# Side-chain changes in a nanobody against a Flavobacteriaceae OB-fold protein

The target was an OB-fold nucleic acid binding domain-containing protein from Flavobacteriaceae.

Target sequence: MEAKPEVYLNAETLISHFKNKDENFLEAEKIVSIEGTIKEINSLNNRMTILLEGGVDESACVICDMQTDQTKGLKKFKPKDTIRLKGVFKGFLKDAIFLNCVISQRKINE

Starting nanobody, numbered sequentially along the chain: QVQLQESGGGLVQPGGSLRLSCAASGTIFDSIYVGWYRQAPGKERELVASIFVFGRIQYAESVEGRFTISRDNVKNTLYLQMNSLKPEDTAMYYCRDLDTDSWGQGTQVTVSS

In silico complex, binder last:
Amino acid sequence: MEAKPEVYLNAETLISHFKNKDENFLEAEKIVSIEGTIKEINSLNNRMTILLEGGVDESACVICDMQTDQTKGLKKFKPKDTIRLKGVFKGFLKDAIFLNCVISQRKINE
Amino acid sequence: QVQLQESGGGLVQPGGSLRLSCAASGTIFDSIYVGWYRQAPGKERELVASIFVFGRIQYAESVEGRFTISRDNVKNTLYLQMNSLKPEDTAMYYCRDLDTDSWGQGTQVTVSS
Repeated sequence: MEAKPEVYLNAETLISHFKNKDENFLEAEKIVSIEGTIKEINSLNNRMTILLEGGVDESACVICDMQTDQTKGLKKFKPKDTIRLKGVFKGFLKDAIFLNCVISQRKINE
Repeated sequence: QVQLQESGGGLVQPGGSLRLSCAASGTIFDSIYVGWYRQAPGKERELVASIFVFGRIQYAESVEGRFTISRDNVKNTLYLQMNSLKPEDTAMYYCRDLDTDSWGQGTQVTVSS
């Protein structure tokens, strides 16, 4: 993913807008830089999916399906860590869906 | 590239059932995210049910408990079992592969007494 993001958001803001039925807040196919707290990381056959928390006591989350070359960079992250991702927004049902995601550059203090 | 073809729509009375099928060519149906959408006259197309490659399934609140999405990877087919149908379920139903952004032509479901 080399395209510049069109929008910069955090996961809680995105979920809040869709829960309030502001369906025009973000159009599908926009490239978004999304920041949030990791709820869970799923891995199967080199395919990884990151779920970002949608807020306190909020069951809805942001689902981010990662590009296959991102697996190594994700090994240092755990649930409750903050992460910034860049991906393509595909829509909202109970959760917001992002595909083709990459880790955005973030310096980690040693 | 994926070509998608829906079938199984029709006219049914309230409380009835239908099973929609979506046949795919190009063999990427099991890759990431597939789902069913619907569009009623004068309304925007809405996501009804989806299934991820990891088996995570989601339903629109309006259909949860009544509709069941499933996938047969051998036949490369996505299904939507629709039970307890209501007049507000009347719409054109489409399947979609979000990875390739491919849509079928749609199959009409009409629920009327």

All structures and binding outcomes described here were predicted by computer, and none was measured.

## Y33W + F52Q + R56K

With Y33W + F52Q + R56K, predicted binding was reduced, and the starting design was retained. Originally, binder Tyr33 in CDR1 rested against target Ile97, while in CDR2 Phe52 lay against target Ile63 and Arg56 formed a salt bridge with target Asp95. The variant could not be placed reliably on the target. A polar glutamine may have suited the isoleucine surface poorly, but any of the changes could have been responsible.

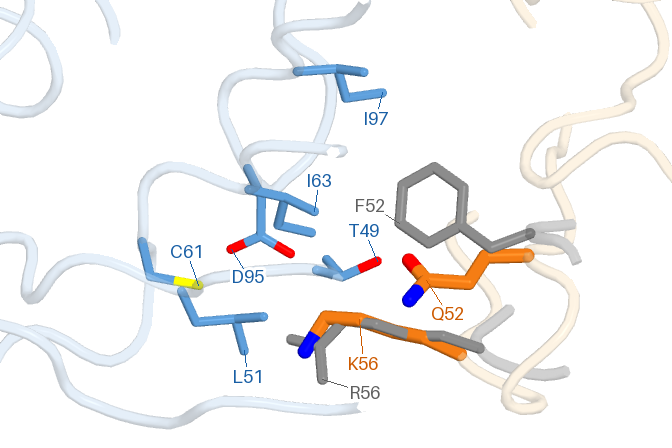
R56K and F52Q near target Ile63, Asp95 and Ile97, with old side chains in gray, new ones in orange and target residues in blue. These views use one predicted model apiece and draw its polar contacts as dashes; the description keeps to bonds found in a majority of the models.

## I32P + Q58R

I32P + Q58R improved predicted binding and became the best design so far. Binder Pro32 kept the isoleucine's contacts with target Arg47 and Asp65 and also reached target Leu99. Binder Gln58 had touched target Leu93 and Asp95, hydrogen bonding to the latter's backbone. Arg58 instead lay along target Leu93 and Lys94 and formed a salt bridge with Asp95. Both the charge pairing and the added nonpolar contact plausibly helped, though their shares could not be separated.

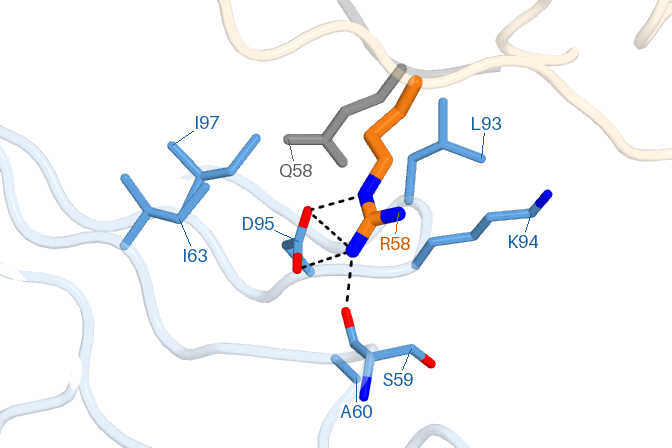
Q58R beside target Leu93, Lys94 and Asp95.

## R56M

The R56M variant was predicted to bind worse and was set aside. Binder Arg56 had paired with target Asp95 and donated a hydrogen bond to the backbone of target Ser59. Methionine could do neither and settled against target Ile63, while binder Phe54 lost touch with target Asn42. The hydrophobic contact apparently did not repay the lost polar ones.

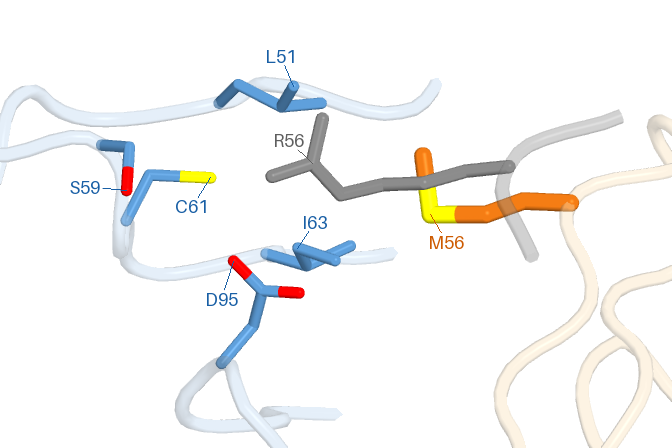
R56M with target Ser59, Ile63 and Asp95.

## V53N

Predicted binding was improved by V53N, which was carried forward. In CDR2, binder Val53 had only grazed the target loop bearing Leu44, Asn45 and Arg47. Asn53 made firmer contact with target Leu44, which binder Phe54 gave up, and binder Arg56 gained contact with target Ile63. An amide may suit this partly polar loop better than valine, but no new hydrogen bond appeared, so the benefit may have come from repacking.

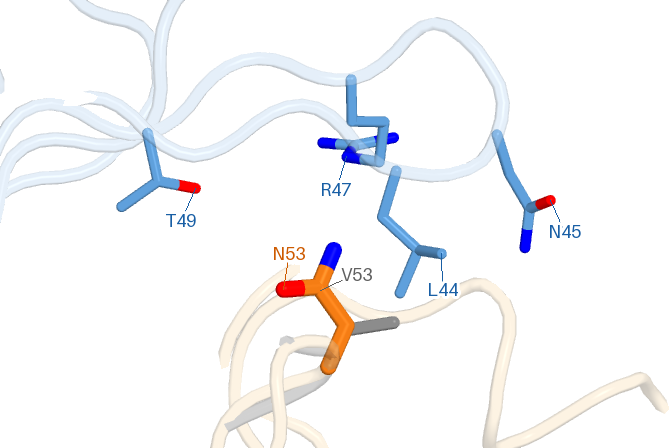
V53N facing target Leu44, Asn45 and Arg47.

## P32W + S50K + R58N

P32W + S50K + R58N greatly reduced predicted binding, and none of it was kept. Beforehand, binder Pro32 had sat against target Arg47, Asp65 and Leu99, and binder Ser50 had just brushed target Leu93. Binder Arg58 had by then added a hydrogen bond to the backbone of target Ser59 to its Asp95 salt bridge. No trustworthy arrangement emerged for the variant, so crowding by tryptophan, a lysine charge near leucine and loss of the arginine all remained possible causes.

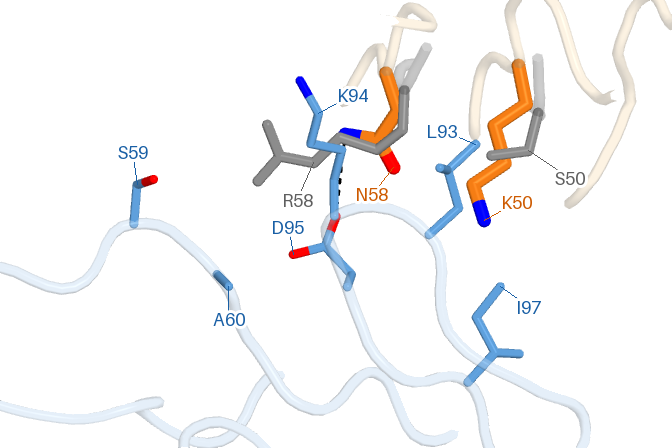
R58N and S50K near target Leu93, Lys94 and Asp95.

## P32E + L98I

The P32E + L98I variant was predicted to bind far worse than the best design so far and was discarded. Binder Leu98, in CDR3, had made only marginal contact with target Lys90 and Leu99, whereas binder Pro32 had been seated against target Arg47, Asp65 and Leu99. The new complex was too uncertain to interpret. Glutamate might have been repelled by target Asp65 despite the nearby arginine, but the branched isoleucine could also have mattered.

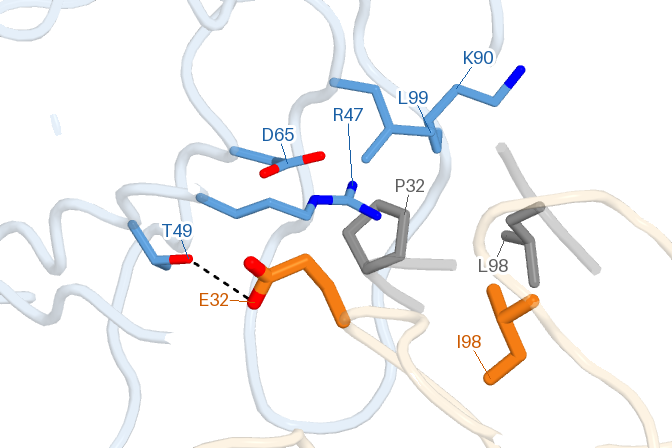
P32E and L98I with target Arg47, Asp65, Lys90 and Leu99.

## D30V + P32A

After D30V + P32A, predicted binding was reduced, so CDR1 stayed as it was. Binder Asp30 had lightly touched target Arg47, and Val30 found no consistent partner. Binder Ala32 held on to target Arg47 but lacked proline's contacts with Asp65 and Leu99, and binder Arg56 came away from target Ile63. Alanine probably covered this patch less well than the proline ring, although removing an acid near the target's arginine may also have had a cost.

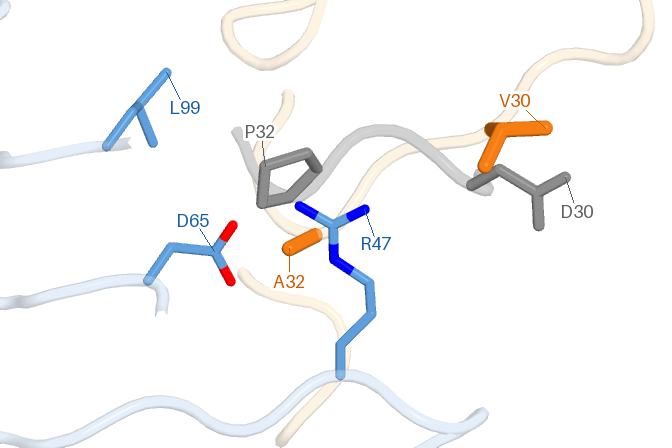
P32A and D30V beside target Arg47, Asp65 and Leu99.

## L98F

L98F greatly improved predicted binding and joined the best design so far. Where binder Leu98 had only skimmed target Lys90 and Leu99, Phe98 made a hydrogen bond to target Lys90 through its own backbone. The ring cannot make that bond, so its effect may have been indirect, perhaps holding CDR3 in a favorable position. The contacts alone did not fully explain the size of the gain.

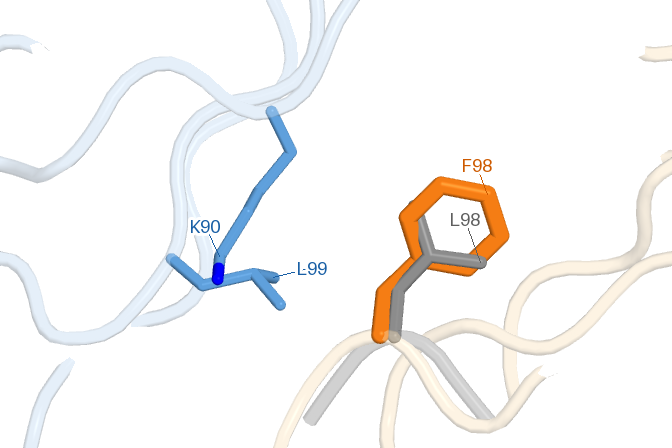
L98F next to target Lys90 and Leu99.

## F52L + R58Y + Y59Q

With F52L + R58Y + Y59Q, all in CDR2, the nanobody was predicted to bind worse, and the changes were dropped. Binder Leu52 preserved phenylalanine's contacts with target Ile63 and Ile97. Binder Tyr58 spread over target Leu93, Lys94, Asp95 and Ile97, but offered Asp95 a hydrogen bond in place of a salt bridge. Binder Gln59 lost the backbone hydrogen bond that Tyr59 had made to target Lys94, and binder Arg56 let go of target Ser59 and Ile63. The weakened polar network seemed the likeliest cause.

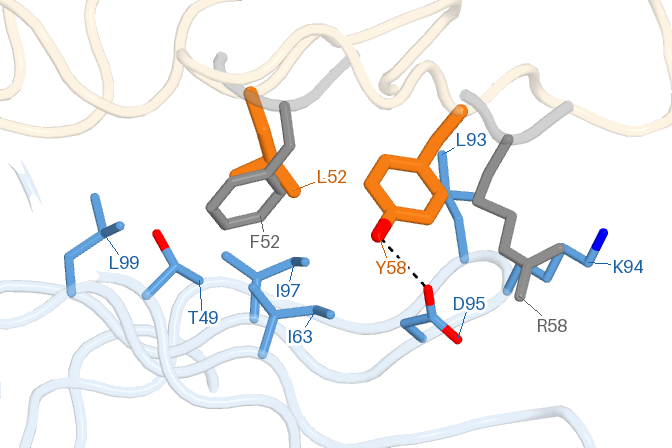
R58Y and F52L with target Ile63, Leu93, Asp95 and Ile97.

## Y33L + F52M + R96F

Y33L + F52M + R96F reduced predicted binding and was not adopted. Binder Leu33 still met target Ile97, while binder Met52 kept target Ile63 but lost Ile97. In CDR3, Arg96 had formed a salt bridge with target Glu29, albeit close to the like charge of target Lys90. Phe96 made no lasting contact, though binder Phe98 now leaned against that lysine. Any relief of repulsion was apparently outweighed by the lost salt bridge, the altered hydrophobic packing, or both.

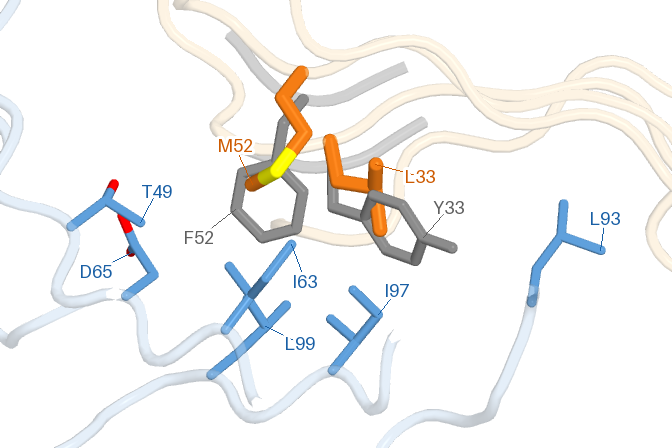
F52M and Y33L near target Ile63, Leu93 and Ile97.

## R58V

Predicted binding was sharply reduced by R58V, so the arginine stayed. Binder Val58 still touched target Leu93 and Lys94, but the salt bridge to target Asp95 and the hydrogen bond to the backbone of target Ser59 were gone. Binder Arg56 lost its own bond to that backbone too. This isolated change suggested that nonpolar contact was insufficient here, and that the long, charged side chain also steadied its neighbor.

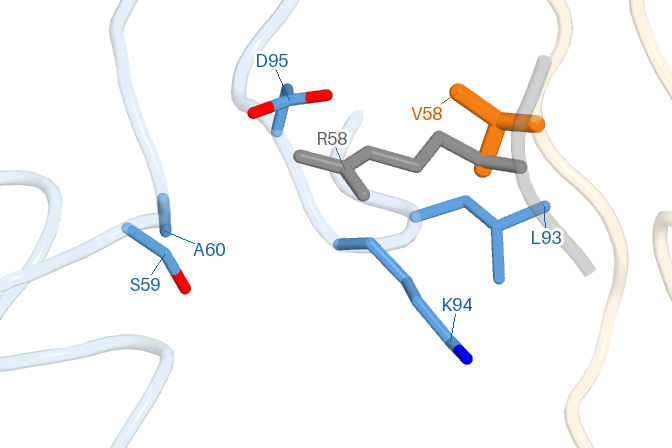
R58V with target Ser59, Leu93, Lys94 and Asp95.

## R56V

The R56V variant was predicted to bind far worse and was rejected. Binder Val56 retained contact with target Ile63 but gave up arginine's bonds to target Asp95 and the Ser59 backbone. Binder Arg58, in turn, lost its hydrogen bond to target Ser59 and its close packing against Asp95. Together with R56M, this argued that a hydrophobic residue could not replace Arg56, and that the arginines supported each other.

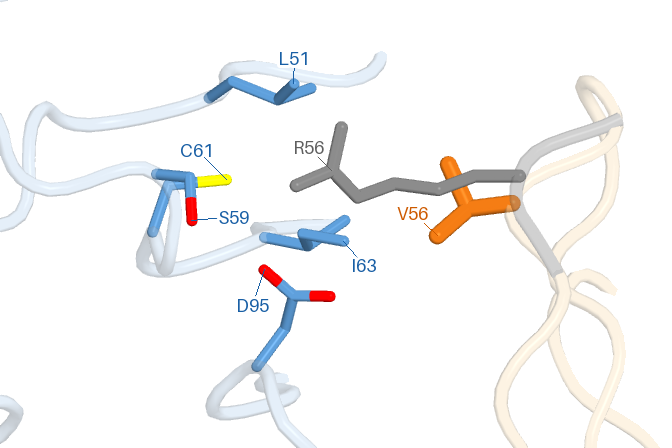
R56V beside target Ser59, Ile63 and Asp95.

## Y33K

Y33K strongly reduced predicted binding, leaving the best design so far in place. Binder Lys33 still reached target Ile97, as tyrosine had, but binder Arg56 lost contact with target Ile63 and binder Phe98 lost its backbone bond to target Lys90. A flexible, charged chain was probably a poor substitute for an aromatic ring on this hydrophobic surface, and the disturbance seemed to spread to the other binding loops.

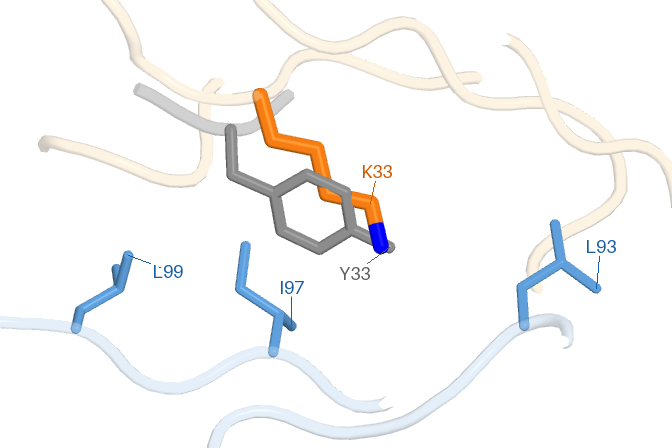
Y33K facing target Leu93, Ile97 and Leu99.

## Y59F

Y59F left predicted binding essentially unchanged, and tyrosine was retained. Binder Tyr59 had hydrogen bonded through its backbone to target Lys94, whereas Phe59 made only glancing contact with target Leu93. Neither the hydroxyl nor that backbone bond appeared to contribute much in this setting.

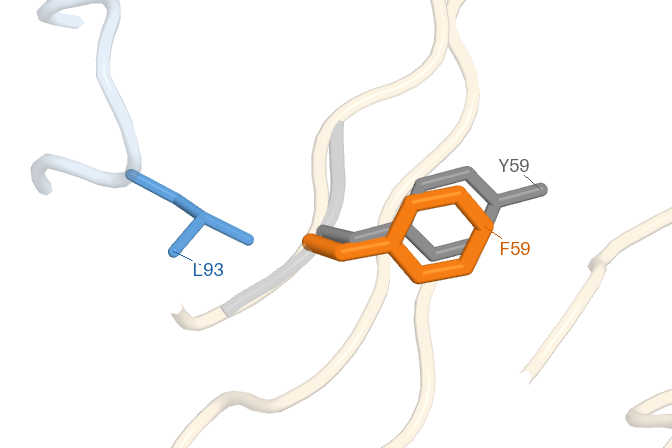
Y59F near target Leu93.

## Y33F + F98L

With Y33F + F98L, the design was predicted to bind far worse, and neither change was kept. Binder Phe33 maintained the contact with target Ile97. Binder Leu98 rested against target Lys90 without the backbone hydrogen bond, binder Arg96 lost its salt bridge to target Glu29, and binder Arg56 parted from target Ile63. Undoing the earlier L98F gain was a likely cause, though a role for the Tyr33 hydroxyl could not be excluded.

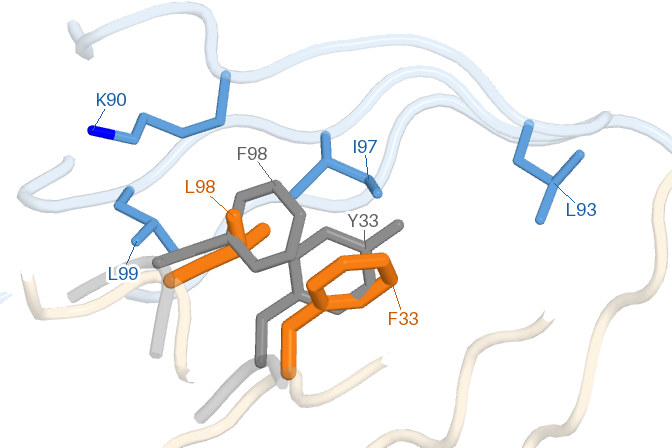
F98L and Y33F with target Lys90, Ile97 and Leu99.

## F52L + N53H + Y59S

F52L + N53H + Y59S improved predicted binding, and all three changes were kept. Binder Leu52 preserved the contacts with target Ile63 and Ile97, and binder Ser59 the backbone bond to target Lys94. Binder His53 exchanged asparagine's contact with target Leu44 for side-chain hydrogen bonds to target Asn45 and Thr49, a backbone bond to Asn45, and packing against Arg47. Imidazole can both donate and accept hydrogen bonds, making histidine a plausible source of the gain, but it was never tested alone.

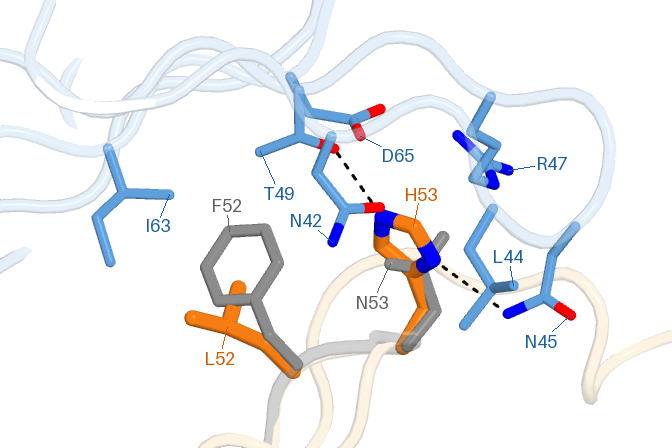
N53H and F52L beside target Asn45, Arg47, Thr49 and Ile63.

## The resulting design and what the target favors

The best design overall carried I32P + F52L + V53H + Q58R + Y59S + L98F. It was predicted to bind far better than the starting nanobody, with a confidently modelled interface.

Final sequence: QVQLQESGGGLVQPGGSLRLSCAASGTIFDSPYVGWYRQAPGKERELVASILHFGRIRSAESVEGRFTISRDNVKNTLYLQMNSLKPEDTAMYYCRDFDTDSWGQGTQVTVSS

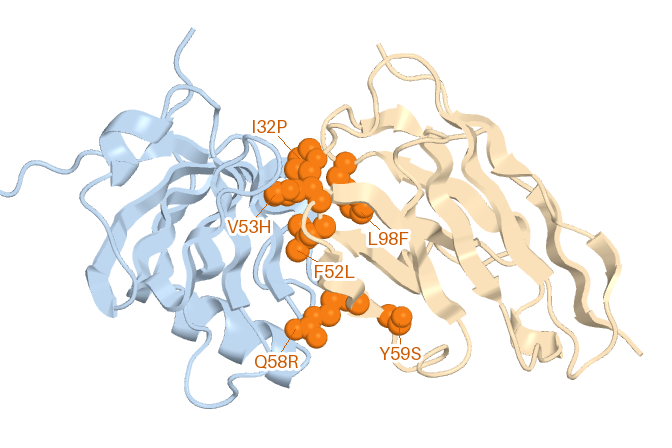
The whole final complex, with the target in pale blue, the binder in pale orange and side chains that differ from the start as orange spheres.

The predictions favored arginine at binder positions 56 and 58, both paired with target Asp95. They also strongly favored phenylalanine over leucine at binder position 98, where the backbone bonded to target Lys90. On the hydrophobic strand surface formed by target Ile63 and Ile97, they favored keeping binder Tyr33 and accepted phenylalanine or leucine at position 52.

Toward the target loop around Asn45, a polar residue was preferred at binder position 53, first asparagine and then histidine. Support for histidine came only from a combined change, and the same caution applied to binder Pro32, against target Arg47, Asp65 and Leu99, and to binder Arg96, opposite target Glu29. Binder position 59 was more permissive, tolerating tyrosine, phenylalanine and, alongside other changes, serine.

For predicted binding, the clearest things to avoid were hydrophobic replacements for either CDR2 arginine and lysine at binder position 33. Those side chains still touched the target, but contact without matching chemistry did not appear to be enough.